# Designing a minibinder for bS18-alanine N-acetyltransferase

The target was [ribosomal protein bS18]-alanine N-acetyltransferase from Gammaproteobacteria.

Target sequence: MSALLKPMTVTLRPMIERDVPEVIEIERQAYDFPWSKGVMIDCIRCGYIAWVLEHEGLVGAYSFMTVAAGEAHLLNLCVKPRWQGGRFGRTLLEHVVEDARARGAETMLLEVRPSNGPARQLYARAGFKEIGLRPDYYPAHEGREEALMLALPLPTRGSR

Starting binder: MKEKAKELIKNAKNNIKLIKKLIKKGKFDEKTREEFVKKFSKLNKLIKELEKSGDSDKKVLSKLVAAYFELMYKYMYYMGGSPPAAQ

Computed backbone of the complex, before any changes:
């Protein structure tokens, strides 16, 4: 067992604009209604916090977040479809949560499709709770799908 | 410090007004997107400077931050596709 176990090496680093061609290909593979390349470039240029998770020299996951006035909003978190079901989603989410806490966030908020079971499970295991709905928010093949609004409190260590 | 905070608030309110005008046009062609990014990036900087100053009325800061997130979500709604997937 131990002789055959290889450690997984991942690198978490800030996303730069040069990453976007690779990131957008993952986005298109992962979503029925992907962000456009332009939206991703706009997010970077607006000063949103964007992270890339690399494994063996390839981008495998990425995130976009913004933080203001104690609120972090996780706008996108995506894992390459071939690598889904492993630890990459959790690893990236844990990193993003800690980065938000370091930036002074007291709460992290996100939206997720009710139909996205794997994402809901990831966020529930991380402690996110449902706090509301946005009706008719997401594009869908027929009409629009509501968004579940989730929140995670981010108390600082030693804070209370 | 008070005068810097007043100037920051004035500039942030003006940026919000201009961004609202851009969104109202309803078209996000390349030129409009570039202008949105420029003004939204400036608004983000102004809010962060105001937060650091600690000298602003908390009600005013709260309103500016609420407007910031509202404008962000409107942009994502009109321009973005599917919001986050995990894994």
């Amino acid at each position: 067992m131990s002789a055959l176990l290889k450690p997984m090496t991942v690198t978490l680093r800030p996303m730069i604009e040069r990453d976007v061609p690779e990131v957008i290909e993952i986005e298109r593979q992962a979503y029925d209604f992907p962000w456009s390349k332009g939206v991703m470039i706009d997010c970077i240029r607006c000063g949103y916090i964007a992270w890339v998770l690399e494994h063996e020299g390839l981008v495998g996951a990425y995130s976009f977040m913004t933080v203001a006035a104690g609120e972090a909003h996780l706008l996108n978190l995506c894992v390459k479809p071939r690598w889904q079901g492993g630890r990459f989603g959790r690893t990236l989410l844990e990193h993003v949560v800690e980065d938000a806490r370091a930036r002074g966030a007291e709460t992290m908020l996100l939206e997720v499709r009710p139909s996205n079971g794997p994402a809901r499970q990831l966020y529930a295991r991380a402690g996110f709770k449902e706090i509301g709905l946005r009706p008719d928010y997401y594009p869908a093949h027929e009409g629009r799908e509501e968004a579940l609004m989730l929140a995670l409190p981010l108390p600082t260590r030693g804070s209370r | 410090m008070k005068e810097k905070a007043k100037e920051l608030i004035k500039n942030a309110k003006n940026n919000i007004k201009l961004i609202k005008k851009l969104i109202k046009k309803g078209k996000f062609d390349e030129k409009t997107r570039e202008e949105f990014v420029k003004k939204f990036s400036k608004l983000n900087k102004l809010i962060k400077e105001l937060e650091k100053s600690g000298d602003s009325d908390k009600k005013v800061l709260s309103k500016l931050v609420a407007a910031y997130f509202e404008l962000m979500y409107k942009y994502m709604y009109y321009m973005g596709g599917s919001p986050p997937a995990a894994q």

All structures and binding effects described here were computed, and none was measured experimentally.

## The helices and the C-terminal tail

The first variant changed binder Ser62 to Lys in helix 3, and predicted affinity stayed level. Neither side chain made lasting contact with the target, and the starting design remained the parent.

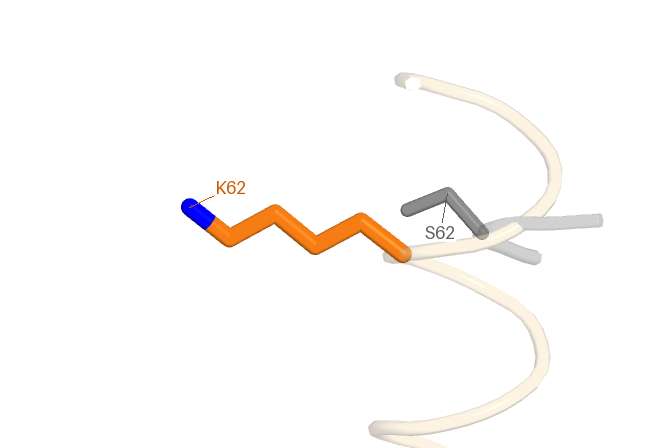
Binder Ser62 to Lys, with the old side chain gray and the new one orange; target residues, blue in close-ups, are too distant to appear here. Only one of the repeated predictions is pictured each time, with dashes for its possible hydrogen bonds; some don't hold up in repeat predictions, and the text doesn't count them.

Changing Ser82 to Pro in the binder's tail also had a neutral predicted effect and was not kept. Serine had packed against target Tyr31 and made a backbone hydrogen bond with Phe33. Proline lay against target Tyr137 and Tyr138 instead, apparently an even trade.

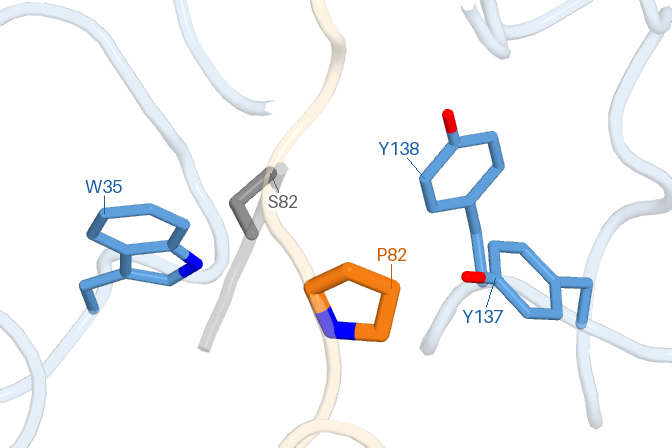
Binder Ser82 to Pro by target Trp35, Tyr137 and Tyr138, with the old binder overlaid on the new pose.

Arg33 to Met, Phe40 to Val and Glu51 to Ala in binder helix 2, with Tyr77 to Phe in helix 3, sent computed binding sharply down. No reliable pose emerged. Possible costs included Arg33's salt bridge to target Asp42 and Phe40's packing against target Cys46 and Tyr48, but no single change could be blamed.

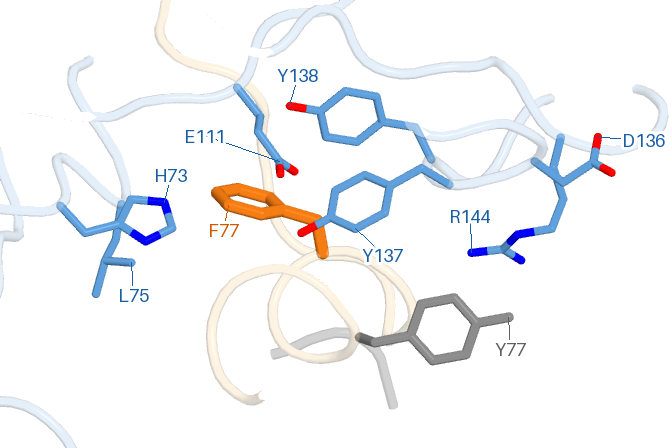
Binder Tyr77 to Phe near target Tyr137, Tyr138 and Arg144.

Ala85 to Arg in the tail left predicted affinity about the same. Alanine's backbone had bonded to target Leu77. In a shifted pose, arginine formed a salt bridge with target Glu27 and lay among Tyr31, Trp35 and Tyr138. Binder Lys48 and Phe69 lost contacts, perhaps cancelling that gain, and the parent was retained.

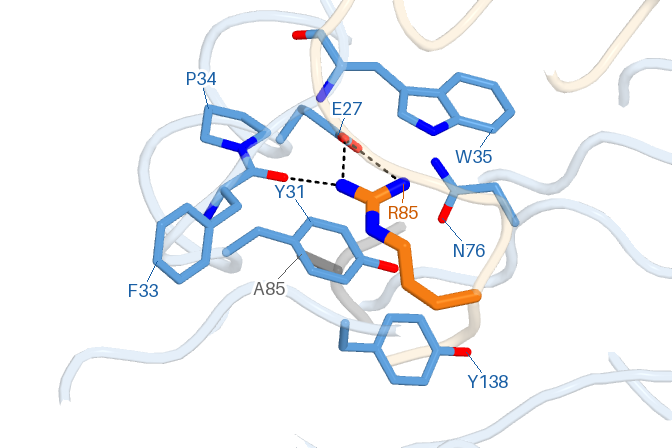
Binder Ala85 to Arg by target Glu27, Tyr31, Trp35 and Tyr138, with the old binder overlaid on the new pose.

Tyr68 to Phe, Met72 to Phe and Tyr73 to Phe in helix 3, plus Gln87 to Trp in the tail, were predicted to weaken binding greatly. The binder could not be placed with confidence. Phenylalanine lacks tyrosine's hydroxyl, so losing the hydrogen bonds from Tyr68 to target Thr66 and from Tyr73 to target His73 and Glu111 may have contributed.

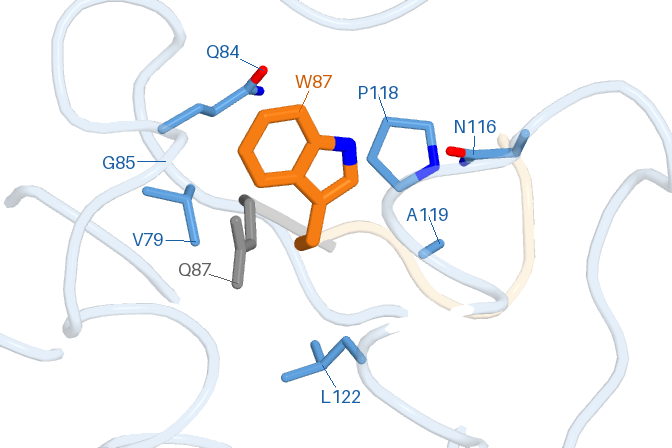
Binder Gln87 to Trp near target Val79, Gln84, Pro118 and Ala119.

Asn14 to Leu in helix 1 came with Ser82 to Pro, Pro84 to Lys and Ala86 to Gly in the tail. Predicted affinity increased, and this variant became the parent. Where Pro84 had simply rested on target Asn76, lysine formed a salt bridge with target Glu27, bonded to the Phe33 backbone and packed among Tyr31, Trp35 and Tyr138. Such a site suits lysine, offering rings for its hydrocarbon stem and oxygens for its charged tip.

Binder Gly86 exchanged alanine's packing on target Ala119 for backbone bonds to Leu77 and Asn116. Binder Pro82 again met target Tyr137 and Tyr138, while binder Leu14 found no stable partner. The lysine was a plausible contributor, though it was not tested alone.

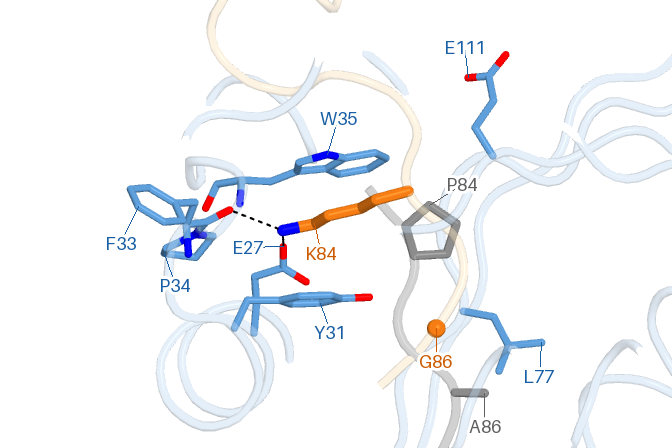
Binder Pro84 to Lys and Ala86 to Gly near target Glu27, Tyr31, Trp35 and Leu77.

For Glu51 to Phe in helix 2, Phe69 to Val in helix 3, and Gly81 to His and Pro82 to Ile in the tail, the predicted effect was strongly negative. Without a trustworthy pose, the cause stayed unclear. In the parent, Phe69 had covered target Thr66, Ala68, Glu71 and His73, probably too broad a patch for valine, and both tail residues had bonded to target Trp35 through their backbones.

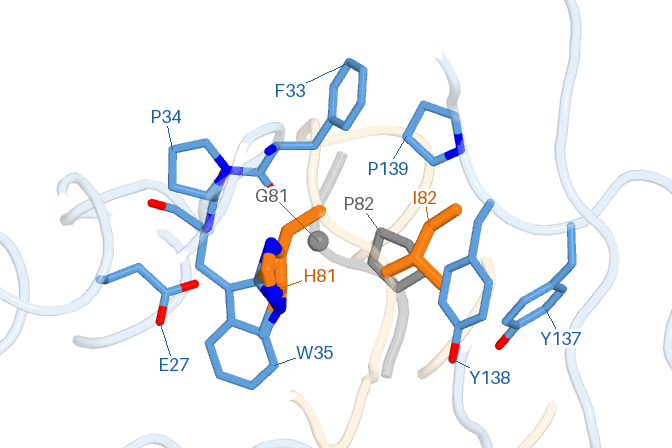
Binder Gly81 to His and Pro82 to Ile near target Trp35, Tyr137 and Tyr138.

Tyr68 to Trp, Met72 to Ile and Tyr77 to Phe in helix 3, with Lys84 to Gln in the tail, decreased predicted affinity steeply. The neutral glutamine reduced the salt bridge with target Glu27 to a hydrogen bond. Binder Phe77 lost tyrosine's bond to target Arg144, and binder Ile72 no longer reached target Thr66 or Leu75. Any of these losses could have mattered.

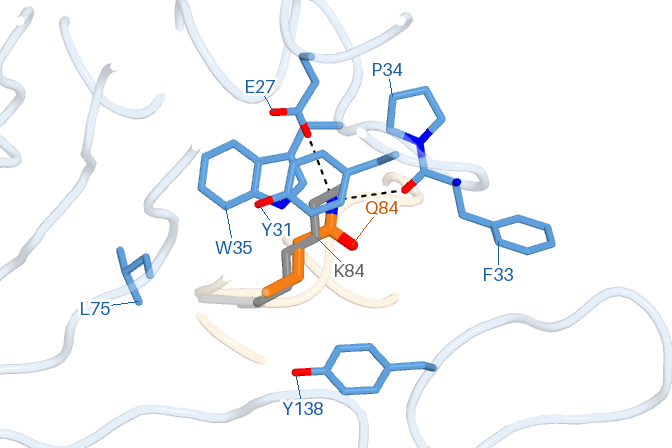
Binder Lys84 to Gln near target Glu27, Tyr31, Phe33 and Tyr138.

## Helix 3 and its neighbours

Computed binding held steady with Phe40 to Glu in helix 2 and Met76 to Phe in helix 3, and neither was carried forward. Glu40 still packed against target Cys46 and Tyr48 and added a hydrogen bond to the latter. Binder Phe76 extended methionine's contact with target Trp35 to Val39, Cys43, Tyr48 and Leu75, but losses elsewhere may have offset this.

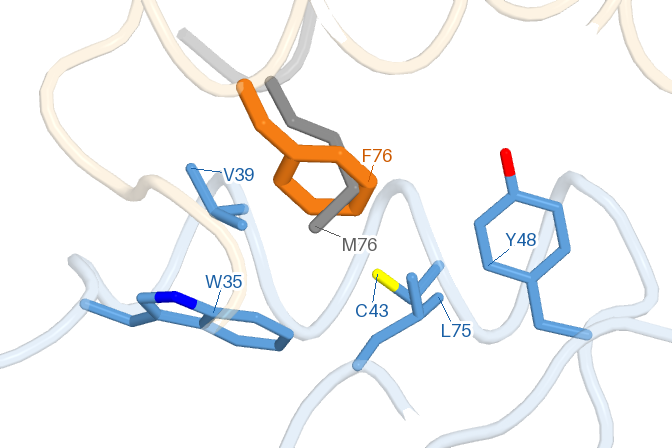
Binder Met76 to Phe near target Trp35, Val39, Cys43, Tyr48 and Leu75.

On its own, Met72 to Ile in helix 3 was predicted to weaken binding. Methionine had spanned target Tyr48, Thr66 and Leu75, whereas the shorter, branched isoleucine reached only Tyr48. Binder Tyr68 also lost its bond to target Thr66. In this parent, the longer side chain seemed to fit better.

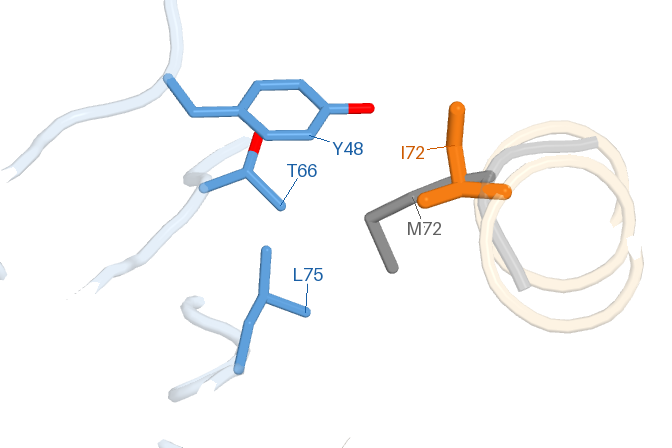
Binder Met72 to Ile near target Tyr48, Thr66 and Leu75.

With Val65 to Pro, also in helix 3, computed binding went far down. Valine had touched target Ala68 and Ala69, and proline kept only Ala69, which binder Leu61 no longer met. These small losses hardly explained the drop. Proline lacks a backbone amide hydrogen and may have disrupted the helix.

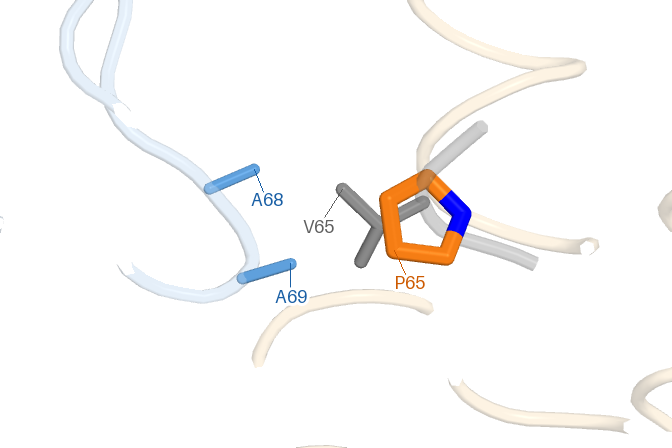
Binder Val65 to Pro beside target Ala68 and Ala69.

Lys4 to His in helix 1 and Gly81 to Ala in the tail had a positive predicted effect, giving a new parent. Position 4 had no lasting target contact either way. Ala81 kept the backbone bond to target Trp35 and added packing against Trp35 and Val39. A methyl group suits that hydrophobic surface, although the two changes were not tested separately.

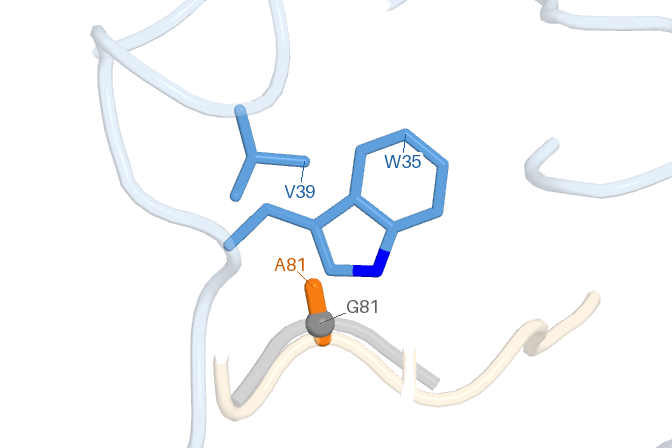
Binder Gly81 to Ala beside target Trp35 and Val39.

Phe28 to Met in a binder loop, Met76 to Leu in helix 3, and Lys84 to Ala and Gly86 to Ala in the tail decreased predicted affinity greatly. Ala84 lost the salt bridge to target Glu27 and the bond to Phe33, a likely cost. Binder Leu76 moved to target Leu75, binder Ala86 packed against target Ala119 and Tyr123, and position 28 stayed off the interface. Helix 1 also gained contacts as binder Arg33 lost its own, further clouding the cause.

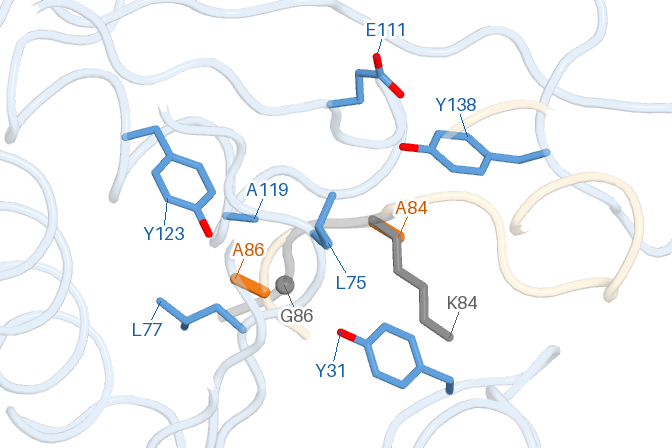
Binder Lys84 to Ala and Gly86 to Ala near target Tyr31, Leu77, Tyr123 and Tyr138.

Computed binding went down with Met79 to Ile in helix 3. Both side chains lay against target Val39, so the local contact did not explain it. Indirect effects were possible, since binder Tyr77 lost its bond to target Arg144 and binder Gln87 let go of target Gln84.

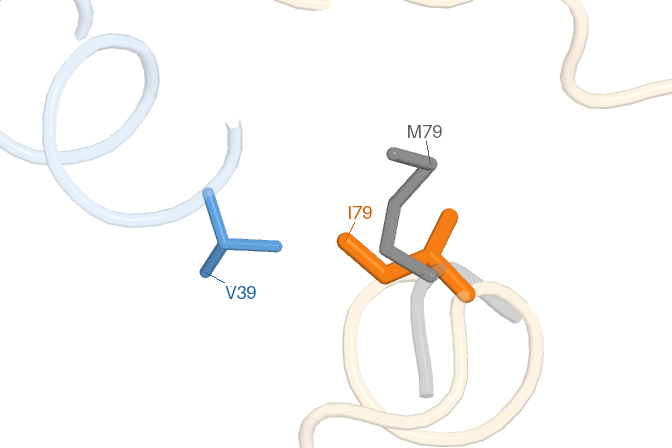
Binder Met79 to Ile beside target Val39.

## The helical face around target Asp42 and Tyr48

Asn15 to Gln in helix 1, with Ser62 to Lys, Val65 to Ala and Met72 to Ile in helix 3, was predicted to strengthen binding, and all were kept. Gln15 had no steady partner, Lys62 only grazed target Ala69, and Ala65 retained target Ala68 but lost Ala69. Binder Ile72 again reached only target Tyr48. Elsewhere, binder Leu61 and Tyr73 gained packing on target Ala69 and Arg134, respectively. The contacts offered no clear explanation, but since Ile72 had been unfavorable alone, the surrounding changes apparently relieved or outweighed its cost.

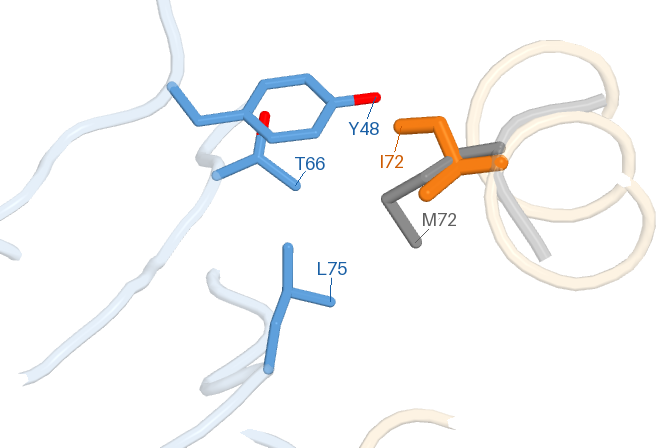
Binder Met72 to Ile with target Tyr48, Thr66 and Leu75.

Met76 to Leu alone, in helix 3, increased predicted affinity and was carried forward. Methionine had rested on target Trp35, while leucine made a hydrophobic contact with target Leu75. Helix 1 joined the interface: binder Leu8 met target Ala68, binder Leu14 met target Cys46, and binder Gln15 hydrogen-bonded to target Tyr48. This apparently outweighed the lost salt bridge between binder Arg33 and target Asp42. The earlier drop with Leu76 therefore probably reflected its accompanying changes or its different parent.

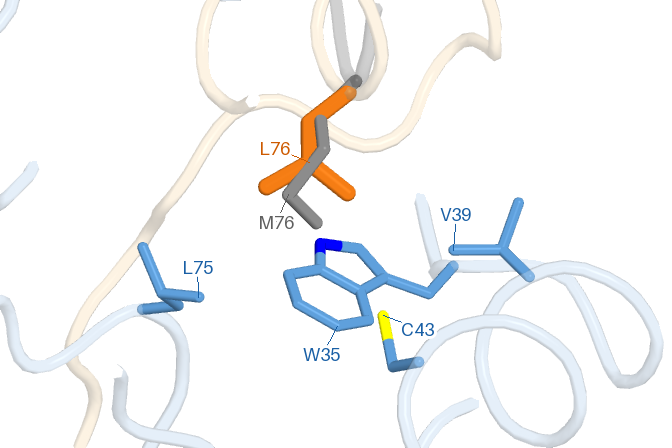
Binder Met76 to Leu near target Trp35, Val39, Cys43 and Leu75.

Glu34 to Lys in helix 2 made no appreciable difference to computed binding and was not kept. Neither residue engaged the target consistently, which probably explained why the charge reversal was tolerated.

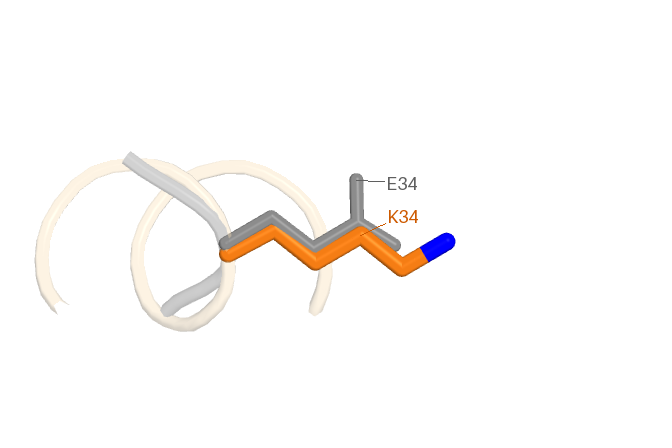
Binder Glu34 to Lys, with no target residue near enough to be drawn.

## What the target wants from a binder

The best design was the parent that had acquired Leu76, with predicted affinity far above that of the start.

Final binder: MKEHAKELIKNAKLQIKLIKKLIKKGKFDEKTREEFVKKFSKLNKLIKELEKSGDSDKKVLKKLAAAYFELIYKYLYYMGAPPKAGQ

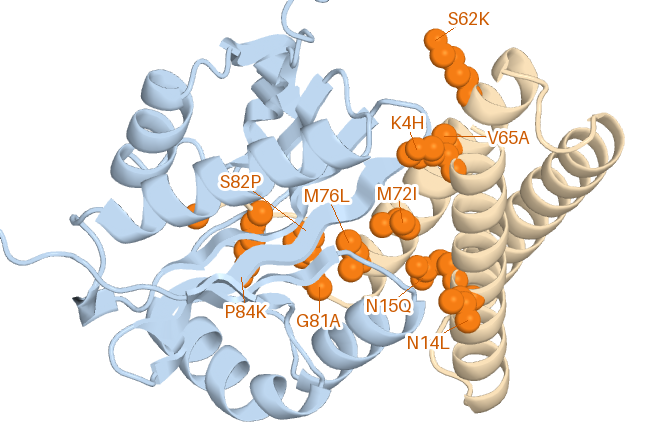
The final complex, with the target pale blue, the binder pale orange and side chains that differ from the start as orange spheres.

The predictions favored a tail with a long, positive side chain at position 84, pairing with target Glu27 between Tyr31 and Tyr138. Around it, the best design placed a small Ala81 against target Trp35 and Val39, a Pro82 ring against target Tyr137 and Tyr138, and the Gly86 backbone along target Leu77.

On helix 3, the favored design had aromatic Phe69 over target Ala68, Glu71 and His73, and aliphatic Leu76 against target Leu75. Binder Tyr73 hydrogen-bonded to target His73 and Glu111, as binder Tyr75 did to target Asp42. Helix 1 supplied hydrophobic Leu8, Leu14 and Leu18, plus polar Gln15 for target Tyr48.

The predictions argued against proline at binder position 65 and isoleucine at 79, and accepted isoleucine at 72 only alongside certain other changes. Variants that replaced binder Lys84, Phe69, Tyr73 or Tyr77 all fared much worse, though each carried other changes too, so keeping those residues was the cautious reading.